The target, the protein with UniProt accession P40896, is represented by this sequence: MLMPKSVALLRIRYTLEAALARGFTTVRDCGGAEGFLKAEIRQGSLNGPRLITCGHAISQTGGHGDLRSGALPASAFDSCSCHFGQVGVVADGVPECYKAAREEFRRGADFIKIMGGGGVASPTDKISNKQFCDDEIKALVDVANSYHTYVTAHAYTAEAIQNCIKLGVKGIEHGNLLDERTAELMAELGCYLTPTLVTYKVMGSDQFSAFLGPENSRKNTEVLYKGIDAMKIAQKKKVKICFGSDLLGPLYGYQTQEFRIRGKVQTTQEILLSATVTPAEMNGLGDKLGQIKPGFIADLLMMKSNPLDDITILDEPESNILFVMKEGRIY

The starting design, an 80-residue minibinder, has this sequence: GSKVRIEIYILVGTSPELAEKLKEALKELAKELGAKLEVEIRVENGIIKLEVKIDSPEAEKLAEEILMLLFELIYELMEE

Backbone model:
């Protein structure tokens, strides 16, 4: 959905403050949180989690991050500064991909997010689409490598995932339709998977399913049913799995339900590691974050009950979190 | 309540070094409070299990104070 940039920025502030209260002391944002927000949180001007940001997700024309109506002329959006909403930017061709990735790093991004395949909610693509040519993906990876960081990609299908990771993409967001061969390849290449099952459950519920429209509702249904199976496959093949929710706007309050959904397919220890150790390693912070050890940054939760006995207490943070500590400060 | 039992689990990425420091800090706290504290610590699979038994006329109040002191102590030990 399209919204003014100023409204989107204010919503991000409230979303980040609420996430900290729910126990998320570090958040990786895959579109919309610009790098300047990190400075505001570090200075104490804004209460929120530590941010790891990509700025804007990078999309081809007509791709998942391109939220323009198909009725708008292409010339209205040819400028390098053309943005519809805070989530994405459009780049076509190798030179534009270089520039788009470099611009995000200039603005403070920690990593690059790309749309490597089609989506559920976007107006002009299909889940089966491959997005970007190989040279474009390699250009984005080359820029990220020159900044000593990584590219992560939105992708659902086995074909889109394999294309991205063979070209050096390190992470896959969602991955609902991956197969065993793809999971084997991800594990062999040391790639990370961030499933986000809660967003499809929420959007498929009676309360919200009419919101999608017929084509997007069918897309959502396809990914909902396959996502649980894909996570089982990834777990069996020992893919490195991170925790994510992919919730937008007013739905952000449902983010902790991902813990409950994962409880059906992962052990409680696997879920805890997916939200702590594994994402810290993915982001080059495995020696500073995600563990309770001397020399690590003091991000701690004090809980009323042991989540190893019942993971669902993490889906009830208001009732179960006694204290949230980030960098030694209690919130 | 004159007797209280607390089970504390530290779940992610713990170390034997942290466990030993916690054990020593709790022994000193017991001396300062003059209460009967029995403390057991186990480290298994990266999890510290800490069991504290408090025998005192104010056992429930002491339990709350111990939880806050442990939280602050863990912070201090991580910053070393």
């Amino acid at each position: 959905m399209l919204m003014p940039k100023s409204v989107a920025l204010l919503r991000i502030r409230y979303t980040l403050e609420a996430a900290l209260a729910r126990g998320f002391t570090t958040v990786r944002d895959c579109g919309g949180a610009e790098g300047f927000l990190k400075a505001e949180i570090r200075q104490g001007s804004l209460n929120g989690p530590r941010l790891i940001t990509c700025g804007h997700a990078i999309s081809q024309t007509g791709g998942h991050g391109d939220l323009r109506s198909g009725a708008l002329p292409a010339s209205a959006f040819d400028s390098c500064s053309c943005h519809f909403g805070q989530v994405g930017v459009v780049a076509d061709g190798v030179p534009e991909c270089y520039k788009a990735a470099r611009e995000e790093f200039r603005r403070g991004a920690d990593f690059i997010k790309i749309m490597g395949g089609g989506g559920v909610a976007s107006p002009t693509d299909k889940i089966s689409n491959k997005q970007f040519c190989d040279d474009e993906i390699k250009a984005l990876v080359d820029v990220a490598n020159s900044y000593h960081t990584y590219v992560t990609a939105h992708a659902y299908t086995a074909e889109a995932i394999q294309n991205c990771i063979k070209l050096g993409v390190k992470g896959i967001e969602h991955g609902n339709l991956l197969d065993e061969r793809t999971a084997e390849l991800m594990a062999e290449l040391g790639c990370y998977l961030t499933p986000t099952l809660v967003t499809y459950k929420v959007m498929g519920s009676d309360q919200f399913s009419a919101f999608l429209g017929p084509e997007n509702s069918r897309k959502n249904t396809e990914v909902l049913y396959k996502g649980i199976d894909a996570m089982k496959i990834a777990q069996k093949k020992k893919v490195k799995i991170c925790f994510g929710s992919d919730l937008l706007g007013p739905l952000y309050g449902y983010q902790t339900q991902e813990f409950r959904i994962r409880g059906k397919v992962q052990t409680t220890q696997e879920i805890l590691l997916s939200a702590t150790v594994t994402p810290a390693e993915m982001n080059g912070l495995g020696d500073k974050l995600g563990q309770i050890k001397p020399g690590f940054i003091a991000d701690l939760l004090m809980m009323k009950s042991n989540p190893l006995d019942d993971i669902t207490i993490l889906d009830e943070p208001e009732s179960n979190i006694l204290f949230v500590m980030k960098e030694g400060r209690i919130y | 309540g004159s007797k209280v039992r607390i089970e504390i689990y530290i779940l992610v990425g713990t170390s034997p070094e942290l466990a030993e420091k916690l054990k020593e800090a709790l022994k000193e706290l017991a001396k300062e409070l003059g209460a009967k504290l029995e403390v057991e610590i186990r480290v298994e699979n990266g999890i510290i299990k800490l069991e504290v038994k408090i025998d005192s006329p104010e056992a429930e109040k002491l339990a709350e104070e111990i939880l806050m002191l442990l939280f602050e102590l863990i912070y201090e030990l991580m910053e070393e």

The site centres on target strands carrying L300, M302, F323 and M325. Beside them lie a loop containing I292 and P294, another containing P307 and L308, and a helix presenting L272 and T276. At the outset, the binder's first strand and the loop after it reach target I292 and N306 to L308, while its second helix lays F71, Y75 and M78 across the strands and neighbouring loops. All structures and effects on binding described here are computed, not measured.

The first candidate changes L to F at position 11, K to R at position 21 and K to R at position 61, and predicted binding is essentially unchanged. On the binder's first strand, F11 keeps leucine's contacts with target P307 and L308 and adds L272. Of the two helical arginines, R21 only grazes target P294 and R61 finds no lasting partner. The starting design remains the parent, the best design so far and the basis for the next mutations.

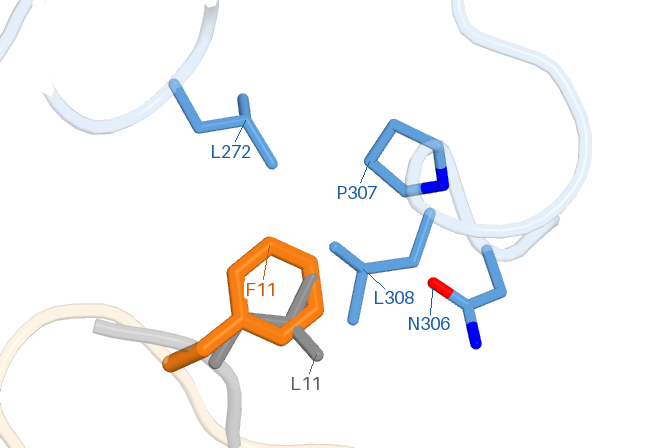
L to F at position 11, with the old side chain in gray, the new in orange, and target L272, N306, P307 and L308 in blue. In every panel, a dashed line is a polar contact in that particular model; a bond that most other predictions lack is treated as absent in the text.

Changing V to N at position 12 and G to D at position 13 has a neutral predicted effect. In the binder loop, N12 retains the backbone hydrogen bond to target I292 and adds hydrogen bonds to T276 and the G290 backbone. Binder D13 rests against target Q291, which glycine only brushed. These polar contacts may merely repay the cost of shedding water, and the parent is kept.

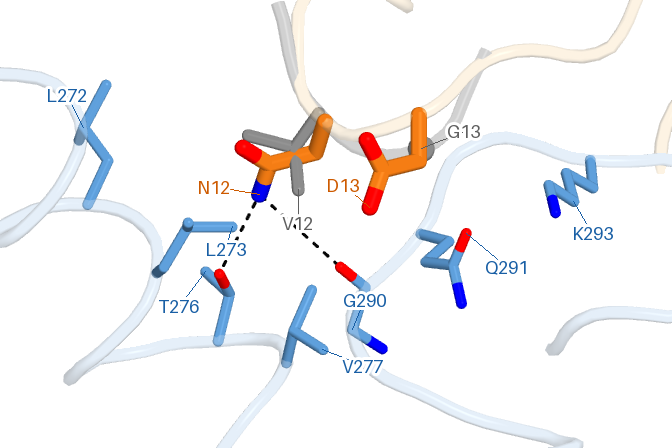
V to N at position 12 and G to D at position 13, with target T276, G290 and Q291.

On its own, L to F at position 11 leaves expected affinity about the same. The ring again reaches target L272, while binder Y9 loses target N306. Extra bulk here seems to offer no net gain, and the mutation is set aside.

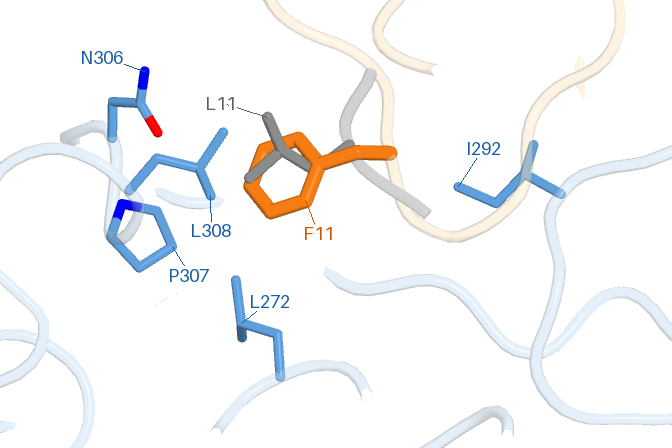
L to F at position 11, with target L272, I292, P307 and L308.

A candidate combining L to F at position 11, V to P at position 12 and K to R at position 21 is a better predicted binder. Binder P12 keeps the backbone link to target I292 and settles against T276 and V277. Binder F11 trades target P307 for Q269, L272 and L273, and R21 makes no stable contact. Because the other two mutations gave no earlier gain, proline is the likeliest contributor, perhaps by stiffening the loop, although it is not tested alone. All three pass into the new parent.

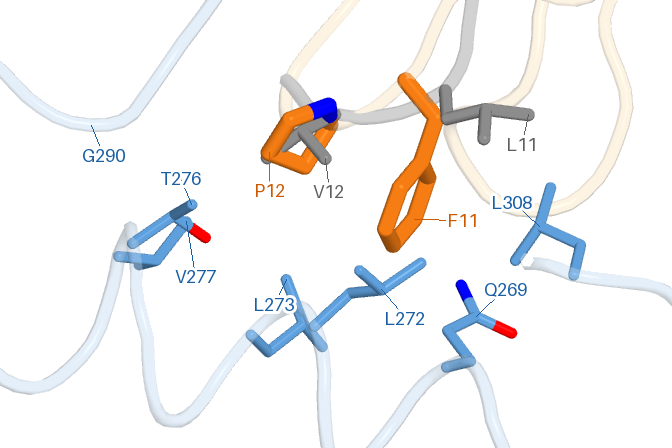
V to P at position 12 and L to F at position 11, with target Q269, L272, L273, T276 and V277.

The mutation T to V at position 14 is expected to enhance affinity greatly. This loop threonine only skimmed target I292 and K293, whereas valine, with a methyl in place of the hydroxyl, sits against I292. The binder also shifts: its Y9 forms a backbone hydrogen bond with target M303 and its I8 meets target M302, while its F11 leaves target Q269, L273 and L308. A better hydrophobic match and closer strand pairing plausibly explain the gain. This candidate becomes the parent.

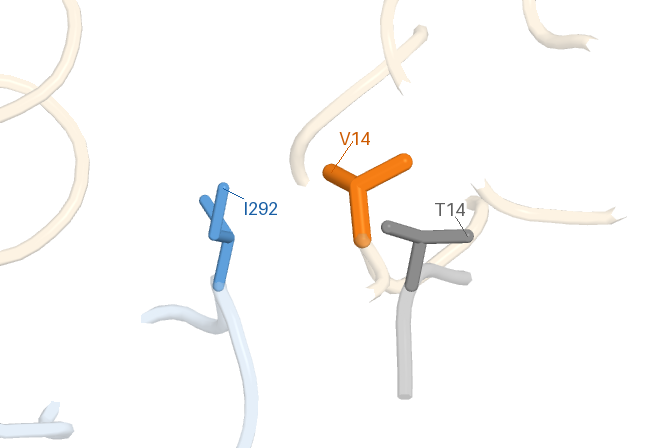
T to V at position 14, beside target I292.

With Y to F at position 9, G to W at position 13 and L to S at position 67, the predicted effect is probably negative. Binder F9 preserves tyrosine's contacts, and W13 gains target Q269, L272, L273 and L308, along with a hydrogen bond to T276. However, binder P12 loses target T276, and binder I10 loses target I292. On the second helix, S67 offers target M302 a smaller, more polar partner. No one mutation can be blamed, and none is retained.

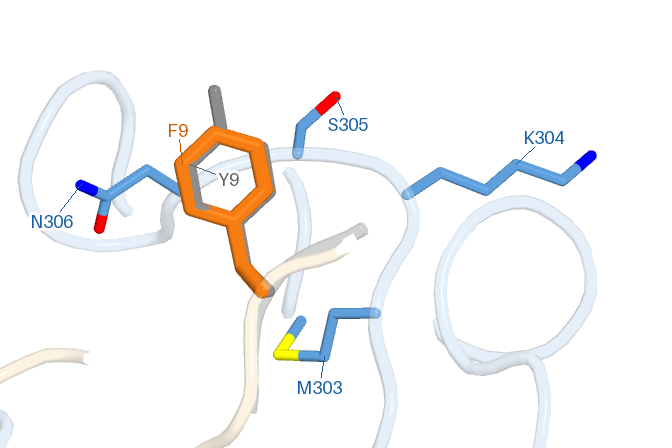
Y to F at position 9, with target M303, K304, S305 and N306.

Together, E to T at position 7 and R to K at position 21 are expected to reduce affinity sharply. Binder T7 gives up glutamate's slight contact with target K304, and K21 loses the contact with target P294 that arginine makes in the current parent. The backbone bond from binder Y9 to target M303 also disappears, suggesting that the first strand has loosened. The parent stands.

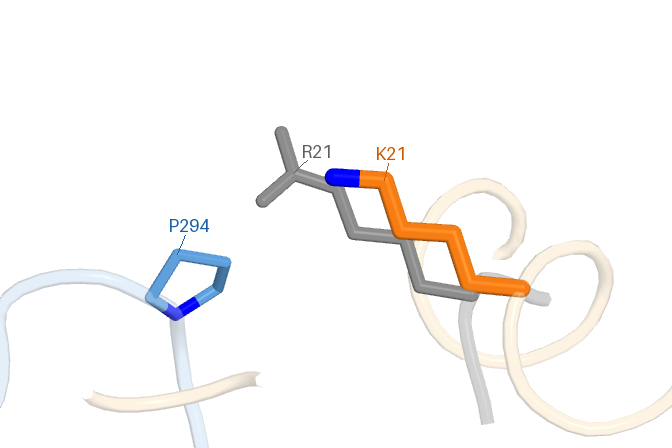
R to K at position 21, with target P294.

Mutating F to Y at position 11, P to Y at position 12 and L to V at position 18 gives a much poorer predicted binder. In the parent, F11 lies against target L272, T276 and L301, P12 fits between target T276 and the I292 loop, and L18 in the first helix covers target I292 to P294. The candidate cannot be placed reliably on the target, so its contacts offer no explanation, and it is dropped.

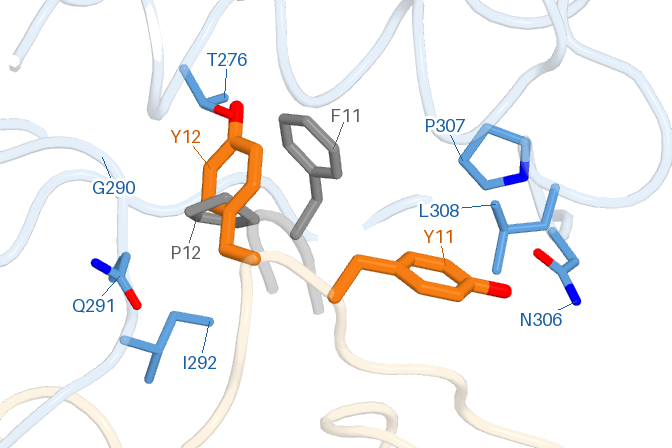
P to Y at position 12 and F to Y at position 11, with target T276, I292, P307 and L308.

For E to T at position 7, F to L at position 11 and R to K at position 21, the predicted effect is positive. Binder L11 keeps the backbone bond to target L301 and exchanges L272 and T276 for M303 and P307, while binder T7 and K21 touch the target only lightly. Those two mutations fared badly without leucine, so in this background position 11 makes the difference. The smaller, branched side chain may suit the shifted strand better than a ring. All three are carried into the new parent.

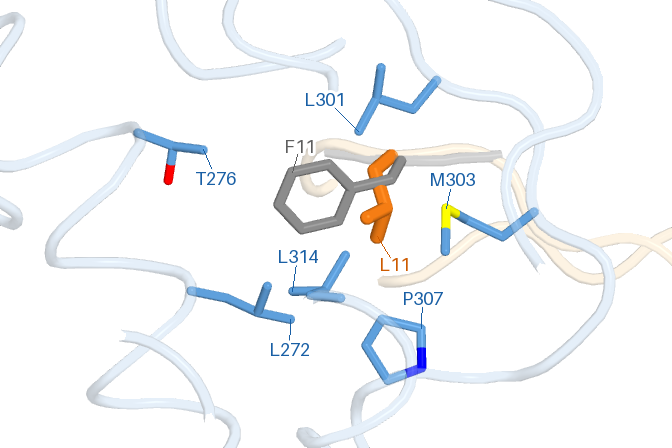
F to L at position 11, with target L272, T276, L301, M303 and P307.

The predicted effect of P to T at position 12 is strongly negative. Proline nestles among target T276, G290, Q291 and I292, whereas the threonine candidate has no dependable modelled position. The loop may rely on proline's compact ring and restricted backbone, and the parent keeps it.

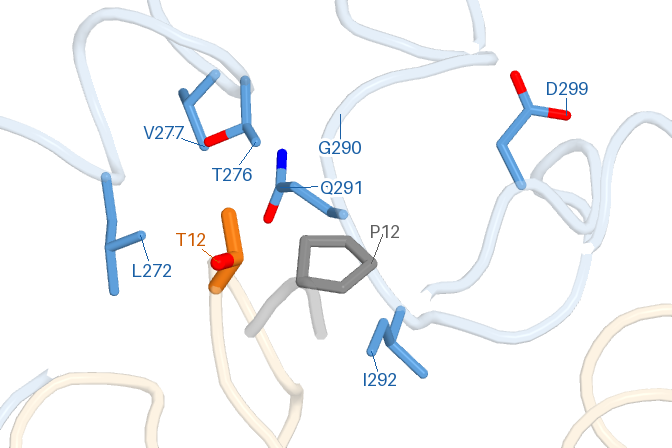
P to T at position 12, with target T276, G290, Q291 and I292.

Pairing I to F at position 10 with K to E at position 36 is expected to reduce affinity substantially. The parent's I10 bridges target I292 and M302 from the first strand, while its loop residue K36 has no persistent target partner. Crowding by the ring is plausible, but the new complex is too uncertain to show it, and the charge reversal cannot be excluded. Neither mutation is kept.

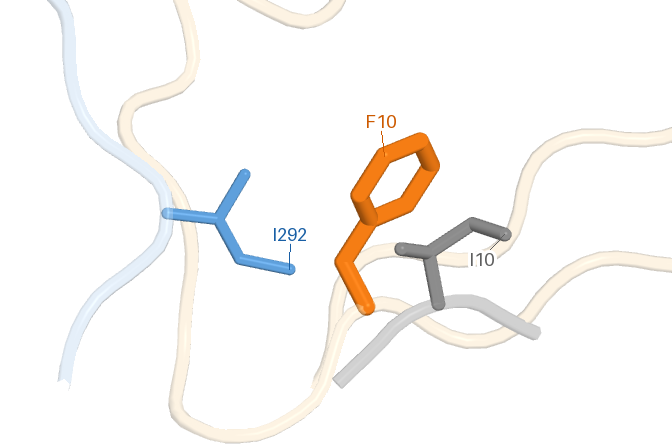
I to F at position 10 near target I292, with the old binder superimposed on the new pose.

The candidate with F to V at position 71 is a far poorer predicted binder. From the second helix, phenylalanine spans target L300 to M302, F323 to M325, and I330, but valine reaches only F323. The binder shifts and loses its backbone bond to target M303. The large ring therefore appears to anchor the wider interface, and it stays in the parent.

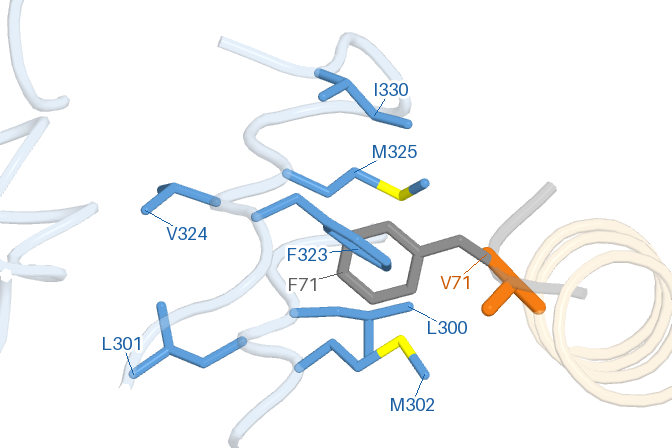
F to V at position 71, with target L300, M302, F323, M325 and I330.

Introducing T to E at position 7 and P to D at position 12 has a large negative predicted effect. No trustworthy arrangement emerges to compare with proline's fit against target T276 and I292. Earlier parents carried E7, so suspicion falls on aspartate, which would put a charge in this close-fitting spot, though the mutations are not separated. The parent is unchanged.

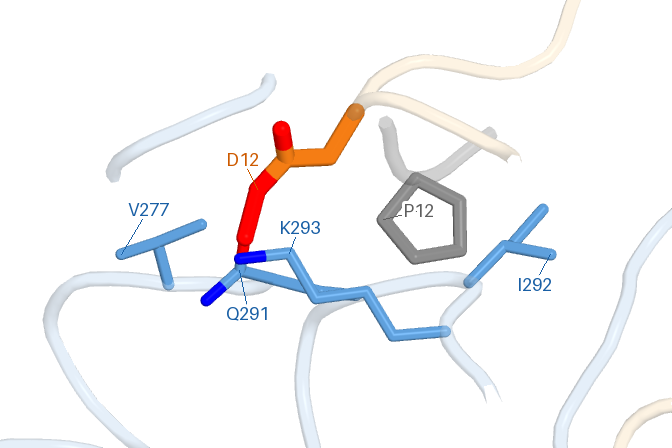
P to D at position 12 near target V277, Q291, I292 and K293, with the old binder superimposed on the new pose.

Changing Y to V at position 75 is expected to reduce affinity markedly. Tyrosine extends from the second helix to target A298, M325 and G328, and with valine the binder's placement becomes uncertain. Valine is probably too short to cover this patch, and it is also less suited to a helix. Tyrosine is retained.

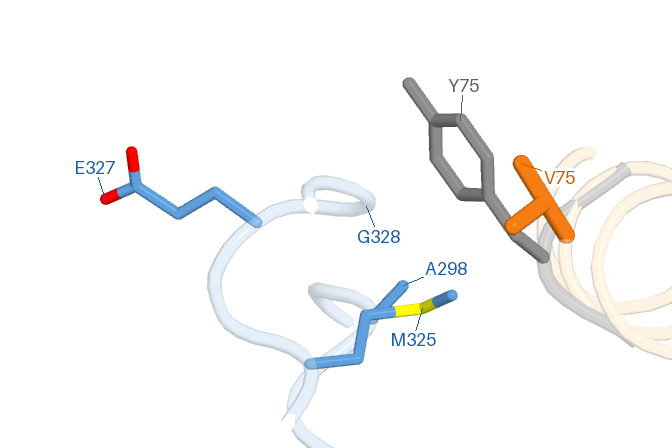
Y to V at position 75, with target A298, M325, E327 and G328.

The best design overall is a far better predicted binder than the start. Positions 11 and 21 have returned to their original residues, leaving E to T at position 7, V to P at position 12 and T to V at position 14.

Its sequence is: GSKVRITIYILPGVSPELAEKLKEALKELAKELGAKLEVEIRVENGIIKLEVKIDSPEAEKLAEEILMLLFELIYELMEE

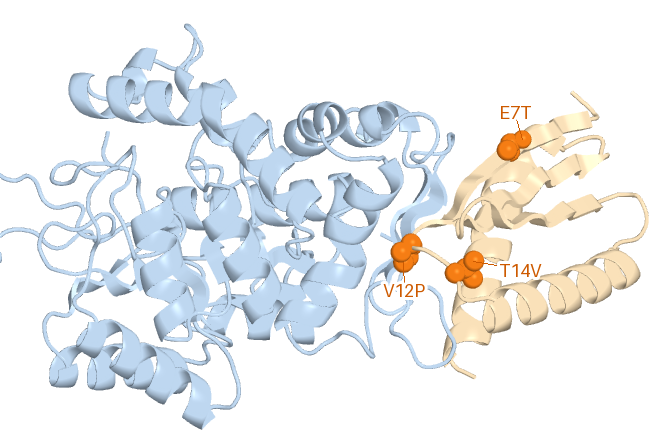
The final complex, with the target in pale blue, the binder in pale orange and the side chains that differ from the start as orange spheres.

Against this target, the predictions favor a binder whose first strand pairs with the backbone of target L301 and M303, with aliphatic side chains at binder positions 10 and 11. In the following loop, they favor proline at position 12 and a small hydrophobic residue, valine, at position 14, both against target I292. On the second helix, they favor large aromatic residues at positions 71 and 75 to cover the hydrophobic surface around target M325. They argue against shrinking either aromatic to valine or exchanging the proline for threonine and, less directly, against tyrosine or aspartate at position 12 and a ring at position 10. Extra contacts from bulky or polar residues do not in themselves improve predicted binding, which appears to depend on the strand, loop and helix staying seated together.